The target is a DUF1858 domain-containing protein from the Terrabacteria group.

Target sequence: MAISSKSKLREVLEDERAVAIIDEYIPGFVSNPELGPVAGMKMRVLLKFPQVGLPKEQIDEIIARLDALDAE

Starting nanobody (VHH): EVQLVESGGGLVQPGGSLTLSCAASGSISSMKFAAWYRQAPGKKRELVAGIDSGGKTYYMDSVKGRFTISRDNAKNSVYLQMNSLRAEDTAVYYCAASRDIGKLFKMDYWGQGTLVTVSS

Here is the predicted structure of the unmutated complex.
């Protein structure tokens, strides 16, 4: 399955490469029990939520790295 | 302490509209994030729309362009305007609010829910 920042969170959580990227910026994110209600949200939308609490530069880095995973 | 009470749910035909209201017993202006969630029969609860203290709005893709979240600090309320309703929008809708931004989607206060049924 191709993974990008346009993928839903539930799809991102199933890809070990994507999980590793997110965990670098938000340690413990993928094990957070509160993620269920947002599992259907696109990752690029979710990252911009204020609850994520990251500066824009880091959000842009995550998006770019996720988009690079299956890009040639 | 804040209590949230939803209202405005009901039965509506496909293509119809409803406005949900969420009245807070405490100051909603102190909440950093407010949101509407929904839970359809046999499904897990999902976030539908959110609004932060600065008024920036967030939507799940399936409702974007059809639903509008808003807040009125003077009336101590949060609203969800739902247009072009579809059968898949049938669910119990919950209002939720959080004082703190850094809790990764943990909401501090939850309403009891209001049922929206979209059926012909």
């Amino acid at each position: 399955m191709a993974i990008s920042s346009k993928s839903k969170l539930r799809e991102v959580l199933e890809d070990e490469r994507a999980v590793a990227i997110i965990d670098e910026y938000i340690p413990g994110f993928v094990s957070n029990p509160e993620l269920g209600p947002v599992a259907g949200m696109k990752m690029r939308v979710l990252l911009k939520f204020p609850q994520v609490g990251l500066p824009k530069e880091q959000i842009d880095e995550i998006i770019a790295r996720l988009d690079a995973l299956d890009a040639e | 302490e804040v209590q949230l009470v939803e209202s405005g749910g009901g039965l509506v035909q496909p293509g119809g509209s409803l406005t949900l209201s969420c009245a807070a017993s405490g100051s909603i202006s102190s909440m950093k994030f407010a949101a509407w969630y929904r839970q359809a029969p046999g499904k897990k609860r999902e976030l539908v729309a959110g609004i932060d203290s600065g008024g920036k709005t967030y939507y799940m893709d399936s409702v974007k362009g059809r639903f509008t979240i808003s807040r009125d600090n003077a009336k101590n309320s949060v609203y969800l305007q739902m247009n072009s309703l579809r059968a898949e929008d049938t669910a119990v809708y919950y209002c939720a609010a959080s004082r703190d931004i850094g809790k990764l989607f943990k909401m501090d206060y939850w309403g009891q829910g209001t049922l929206v049924t979209v059926s012909s």

All structures and outcomes here are computed predictions, not measurements.

The first mutant combines p.Leu104Phe and p.Phe105Ile in the binder's CDR3 (numbering is sequential along each chain), and it is expected to be a weaker binder than its parent, the starting design. In the parent, Leu104 rests against target Phe29, Gln51 and Val52 and makes a backbone hydrogen bond to Asn32, while Phe105 contacts target Val38, Leu46, Phe49 and Gln51. The mutant cannot be placed reliably on the target. Both positions remain hydrophobic, so side-chain shape probably matters here.

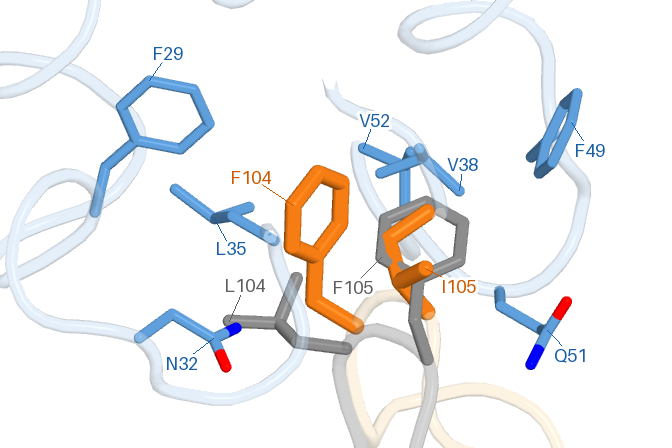
p.Leu104Phe and p.Phe105Ile near target Phe29, Val38, Phe49 and Val52, with old side chains gray, new ones orange and target residues blue. In every panel, a dashed line is a polar contact in that particular model; the text follows the consensus of the predictions, so the two can differ.

Pairing p.Ile101Phe with p.Phe105Val is expected to give a much weaker binder. The parent's Ile101 lies against target Pro50, and the mutant has no dependable binding geometry. Valine may leave much of the Phe105 site empty, or a ring at 101 may crowd Pro50, but the two effects cannot be separated.

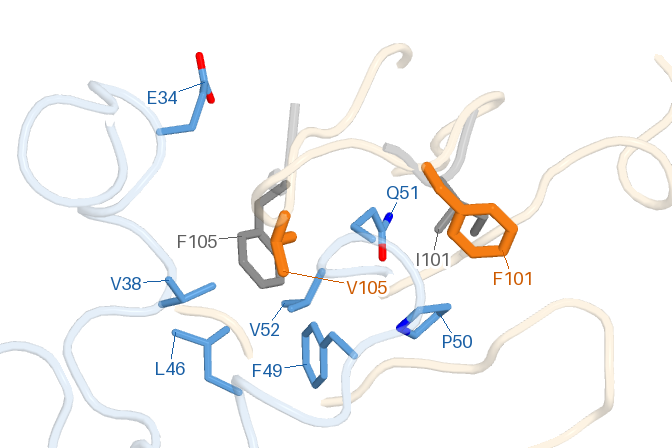
p.Ile101Phe and p.Phe105Val with target Val38, Leu46, Phe49 and Pro50.

With p.Asp52Ser and p.Leu104Phe, the nanobody is expected to be a weaker binder. Asp52, in CDR2, only grazes target Pro50, and the mutant's placement is too uncertain to assign new contacts. Both mutants containing Phe104 fall behind, which suggests that the space by target Phe29 and Val52 suits leucine better than a rigid ring, although neither tests that mutation alone.

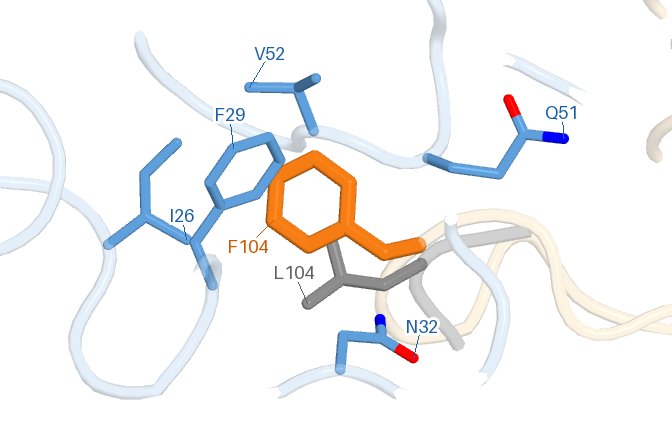
p.Leu104Phe among target Ile26, Phe29, Asn32, Gln51 and Val52.

The CDR3 mutant p.Gly102Ser is expected to be a stronger binder, and it becomes the parent. Gly102 brushes target Gln51, whereas serine has no consistent target contact. Elsewhere, binder Leu47 gains a contact with target Met41, and binder Ile101 with target Gln51. Serine allows fewer backbone conformations than glycine, so it may help indirectly by steadying the loop.

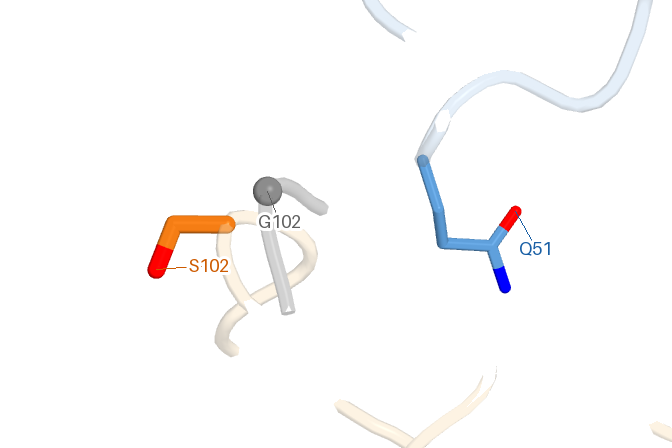
p.Gly102Ser beside target Gln51.

On this parent, p.Phe33Leu with p.Phe105Tyr is expected to make a far weaker binder. Phe33, in CDR1, sits against target Phe49, Pro50 and Gln51, and Phe105 now nestles among target Phe29, Leu35, Val38, Leu46 and Phe49. No reliable complex emerges for the mutant. Leucine gives up a flat aromatic face and tyrosine would bring a hydroxyl into nonpolar surroundings, so either could be responsible.

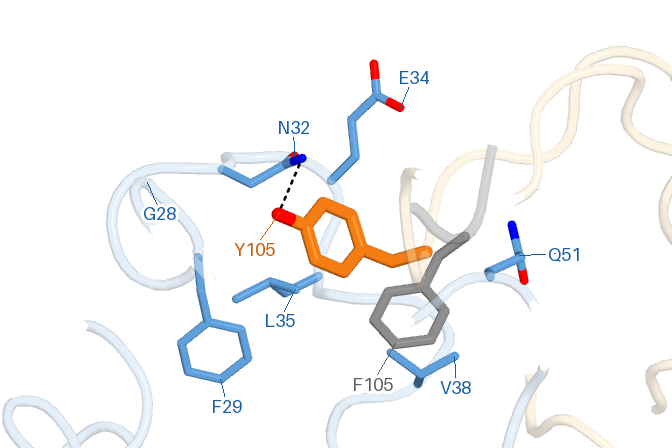
p.Phe105Tyr with target Phe29, Glu34, Leu35 and Val38.

The mutant carrying p.Phe33His and p.Phe105Thr is also expected to be a much weaker binder. Its position on the target is unresolved. Histidine offers target Phe49 and Pro50 a more polar ring, and threonine is small and polar for the hydrophobic site of Phe105, so both plausibly cost nonpolar packing.

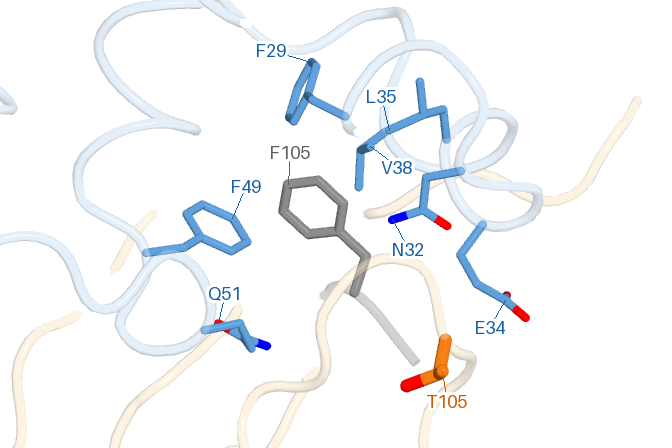
p.Phe105Thr, laid onto the parent's pose, near target Phe29, Leu35, Val38 and Phe49.

On its own, p.Phe33Ser is expected to produce a far weaker binder. The ring that met target Phe49, Pro50 and Gln51 is gone, and the nanobody no longer docks convincingly. With Phe105 untouched, this shows that position 33 matters in its own right, presumably because serine is too short and polar to cover that surface.

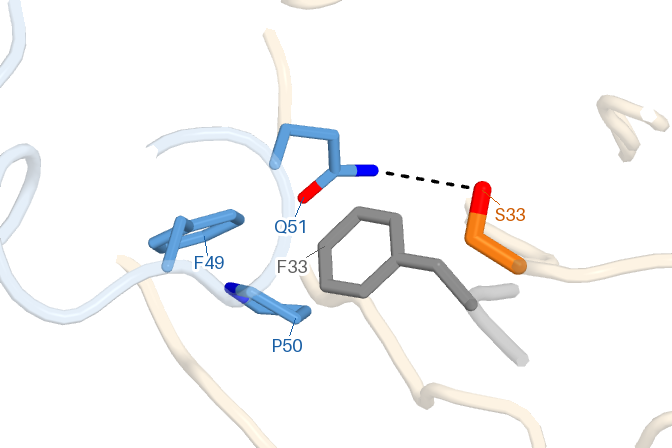
p.Phe33Ser facing target Phe49, Pro50 and Gln51.

Next is p.Ile101Pro, which is expected to be a weaker binder. Isoleucine touches target Pro50 and Gln51, while proline keeps only Gln51. Proline's side chain closes back onto its own backbone, which probably shortens its reach and may also reshape CDR3.

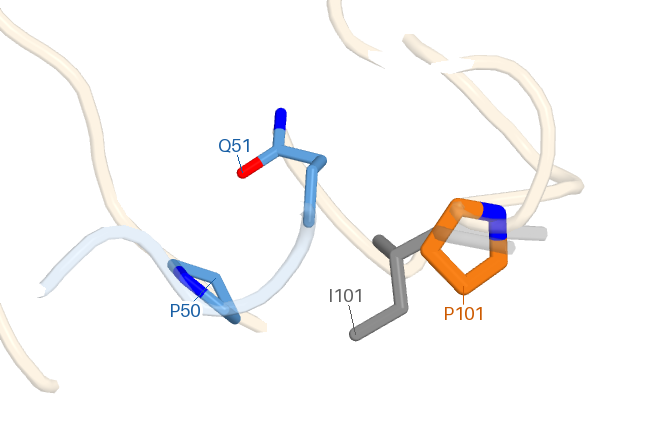
p.Ile101Pro next to target Pro50 and Gln51.

In CDR2, p.Tyr58Met is expected to give a weaker binder. Tyr58 lies across target Val45, Phe49 and Pro50 and hydrogen-bonds to the backbone of Lys48. Methionine retains only Phe49, as might follow from losing both the broad ring and its hydroxyl. A new backbone hydrogen bond from binder Lys106 to target Gln51 apparently does not compensate.

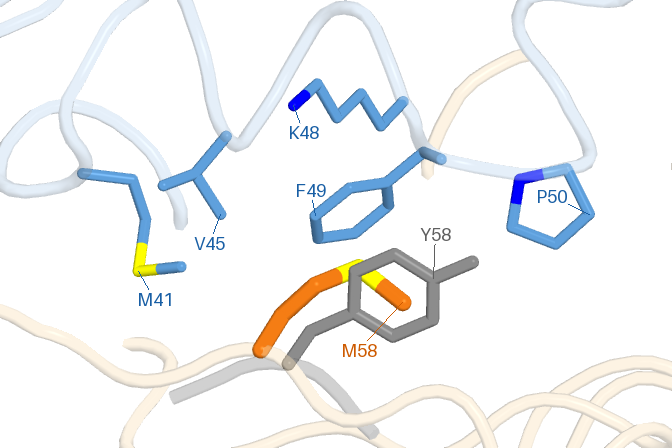
p.Tyr58Met with target Val45, Lys48, Phe49 and Pro50.

Together, p.Arg99Thr and p.Ile101Leu are expected to make a stronger binder, and both join Ser102 in the parent. Neither arginine nor threonine at 99 holds a steady target contact, and Leu101 meets target Pro50 and Gln51 just as isoleucine does. The contacts therefore do not explain the gain. Leucine might fit more comfortably, or threonine might suit the loop, but neither can be credited alone.

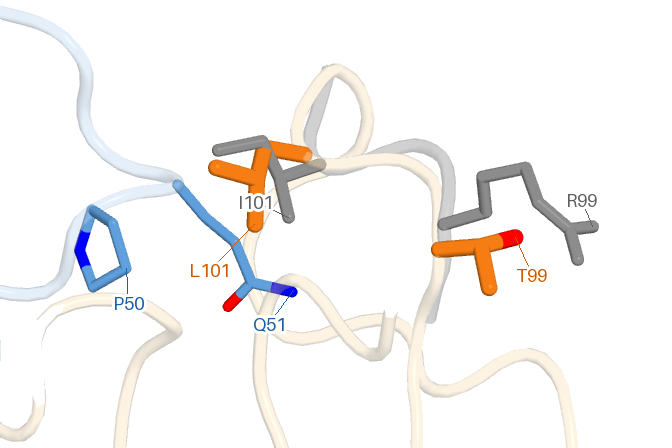
p.Arg99Thr and p.Ile101Leu with target Pro50 and Gln51.

The CDR1 mutant p.Met31Ile is expected to bind about as well as the parent, and it is not carried forward. Neither side chain engages the target consistently, which fits a neutral exchange outside the interface.

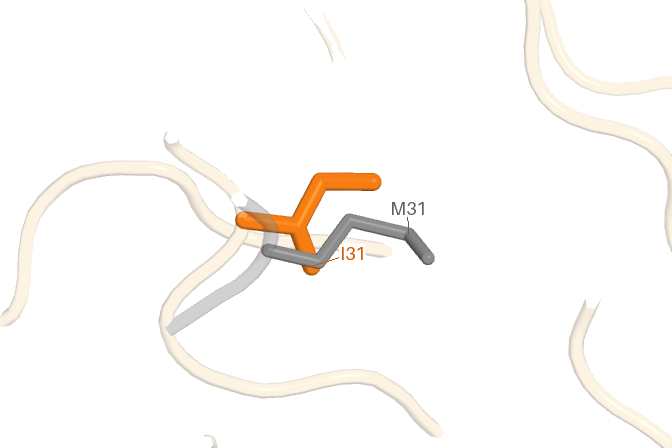
p.Met31Ile, with no target residue close enough to be drawn.

Combining p.Lys56Tyr and p.Tyr58Ile is expected to yield a much weaker binder. Position 56 only skims target Lys48 with either side chain. Ile58 keeps target Val45 and Phe49 but loses the packing on Lys48 and Pro50, along with the hydrogen bond to the Lys48 backbone. That makes position 58 the likelier cause, in line with the methionine mutant, though Tyr56 may contribute.

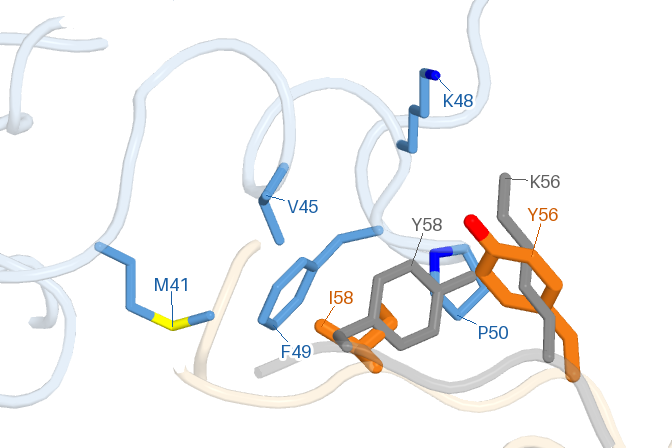
p.Lys56Tyr and p.Tyr58Ile near target Val45, Lys48, Phe49 and Pro50.

For p.Tyr58Arg with p.Phe105Arg, the expectation is a far weaker binder. Two aromatic residues with extensive target contacts are replaced, and no trustworthy complex is predicted. Arg105 would have to bury a charge among hydrophobic target side chains, while Arg58 would sit near the like charge of target Lys48.

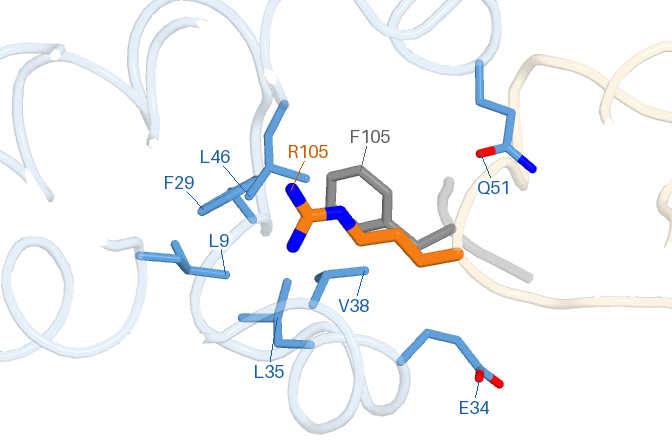
p.Phe105Arg, laid onto the parent's pose, among target Phe29, Leu35, Val38 and Leu46.

The mutant with p.Gly55Arg and p.Ser98Thr is expected to be a stronger binder, and it takes over as the parent. Position 55 in CDR2 has no steady target contact before or after, and position 98 in CDR3 stays in marginal contact with target Gln51. The differences appear further along CDR3, where Lys103 gains a backbone hydrogen bond to target Gln51 and Phe105 reaches target Glu34. The loop may be seated better, though which mutation would bring that about is unclear.

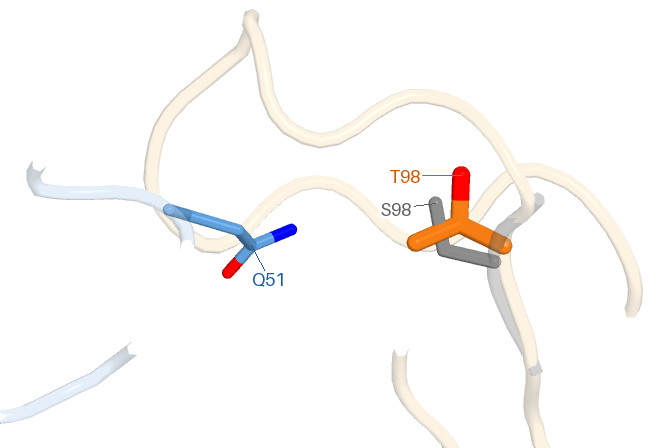
p.Ser98Thr beside target Gln51.

Adding p.Phe33Tyr and p.Tyr59Met is expected to make a much weaker binder. Tyr33 keeps the parent's contacts with target Phe49 and Pro50, and Met59 grazes target Met41 and Val45 as tyrosine does. Binder Phe105 loses target Glu34, but that hardly explains so large a drop. An awkwardly buried hydroxyl at 33 and lost support for CDR2 at 59 are both possible.

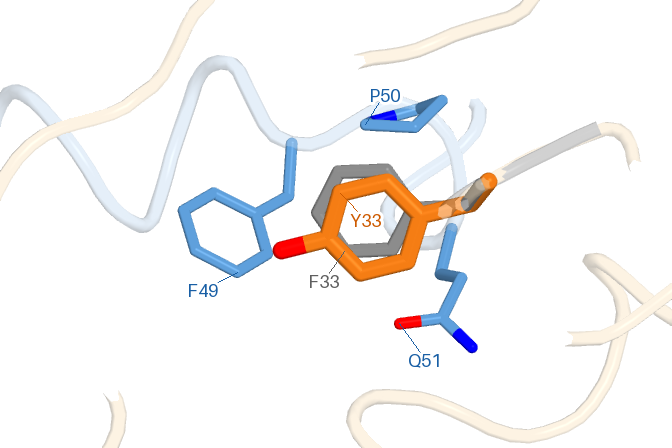
p.Phe33Tyr with target Phe49, Pro50 and Gln51.

The neighbouring mutations p.Tyr58Glu and p.Tyr59Val are expected to give a far weaker binder. Glu58 touches target Lys48 and Phe49 but gives up Val45, Pro50 and the hydrogen bond, while Val59 only brushes target Val45 and Phe49. Binder Phe33, Asp61 and Leu101 also lose their packing on target Phe49, Lys42 and Pro50, respectively. New contacts from binder Lys56 to target Pro50 and from binder Phe105 to target Gln51 suggest a shifted interface. A negative charge near Lys48 seems a poor substitute for the ring.

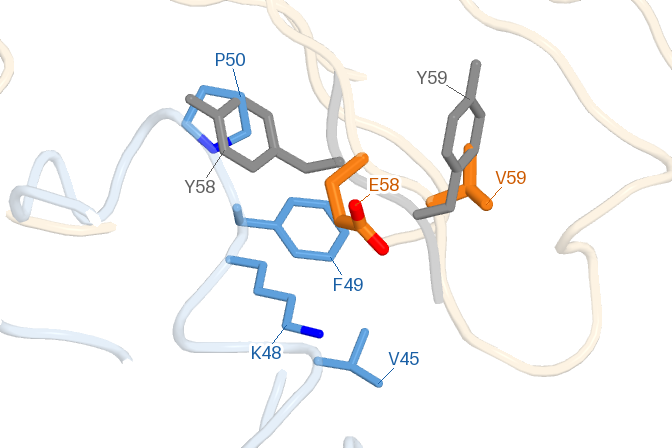
p.Tyr58Glu and p.Tyr59Val near target Val45, Lys48, Phe49 and Pro50, with the parent laid onto the new pose.

With p.Phe33Tyr and p.Tyr58Ala, a much weaker binder is expected. Ala58 reaches only target Phe49. Tyr33 keeps target Pro50 and trades Phe49 for Gln51, to which it hydrogen-bonds, and binder Phe105 also gains packing on Gln51. Binder Asp61 and Leu101 stop packing against target Lys42 and Pro50, and binder Lys103 loses its hydrogen bond to Gln51. Removing the ring at 58 plausibly loosens the surrounding interface, although Tyr33 may share the blame.

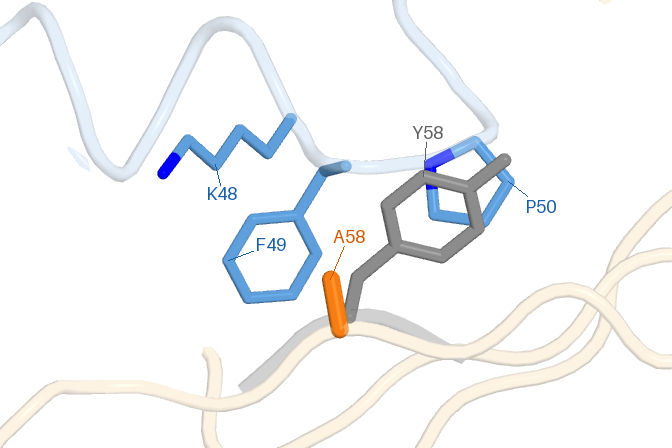
p.Tyr58Ala near target Lys48, Phe49 and Pro50, with the parent laid onto the new pose.

The best design overall carries p.Gly55Arg, p.Ser98Thr, p.Arg99Thr, p.Ile101Leu and p.Gly102Ser, and it is expected to be a far stronger binder than the starting nanobody.

Final sequence: EVQLVESGGGLVQPGGSLTLSCAASGSISSMKFAAWYRQAPGKKRELVAGIDSGRKTYYMDSVKGRFTISRDNAKNSVYLQMNSLRAEDTAVYYCAATTDLSKLFKMDYWGQGTLVTVSS

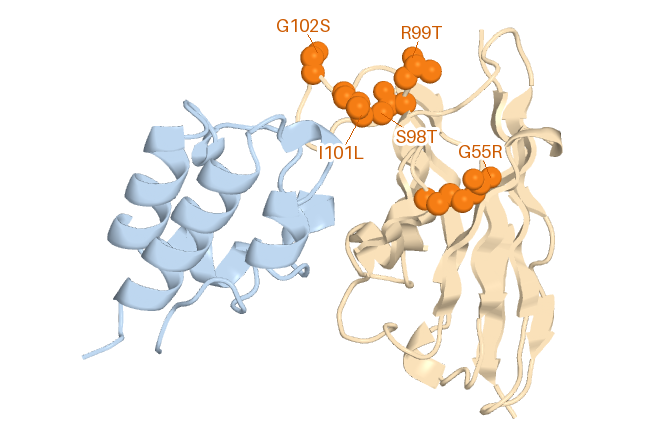
The whole final complex, with the target pale blue, the binder pale orange and side chains that differ from the start as orange spheres.

Against this target, the predictions favor aromatic side chains at binder positions 33, 58 and 105, gathered around target Phe49. Phe33 covers Phe49 and Pro50. Tyr58 spans target Val45, Lys48, Phe49 and Pro50 and hydrogen-bonds to the Lys48 backbone. Phe105 fills the hydrophobic patch formed by target Phe29, Leu35, Val38, Leu46 and Phe49. Single mutations support the choices at 33 and 58, while the case for 105 rests on double mutants.

Around that core, the favored design has leucine at 101, against target Pro50 and Gln51, and at 104, against target Phe29, Gln51 and Val52. Its CDR3 backbone hydrogen-bonds to target Asn32 and Gln51. Framework Tyr37 and Leu47 meet target Pro37, and binder Asp61 and Lys106 form salt bridges with target Lys42 and Glu34, though no mutant tests these positions.

The predictions argue against shrinking the three aromatics or giving them a charge, and against proline at 101. Less directly, they disfavor tyrosine at 33 or 105 and phenylalanine at 104. They favor keeping the core intact and adjusting the loop residues around it, as with Ser102 and the pairs Thr99 with Leu101 and Arg55 with Thr98, most of which make little direct contact with the target.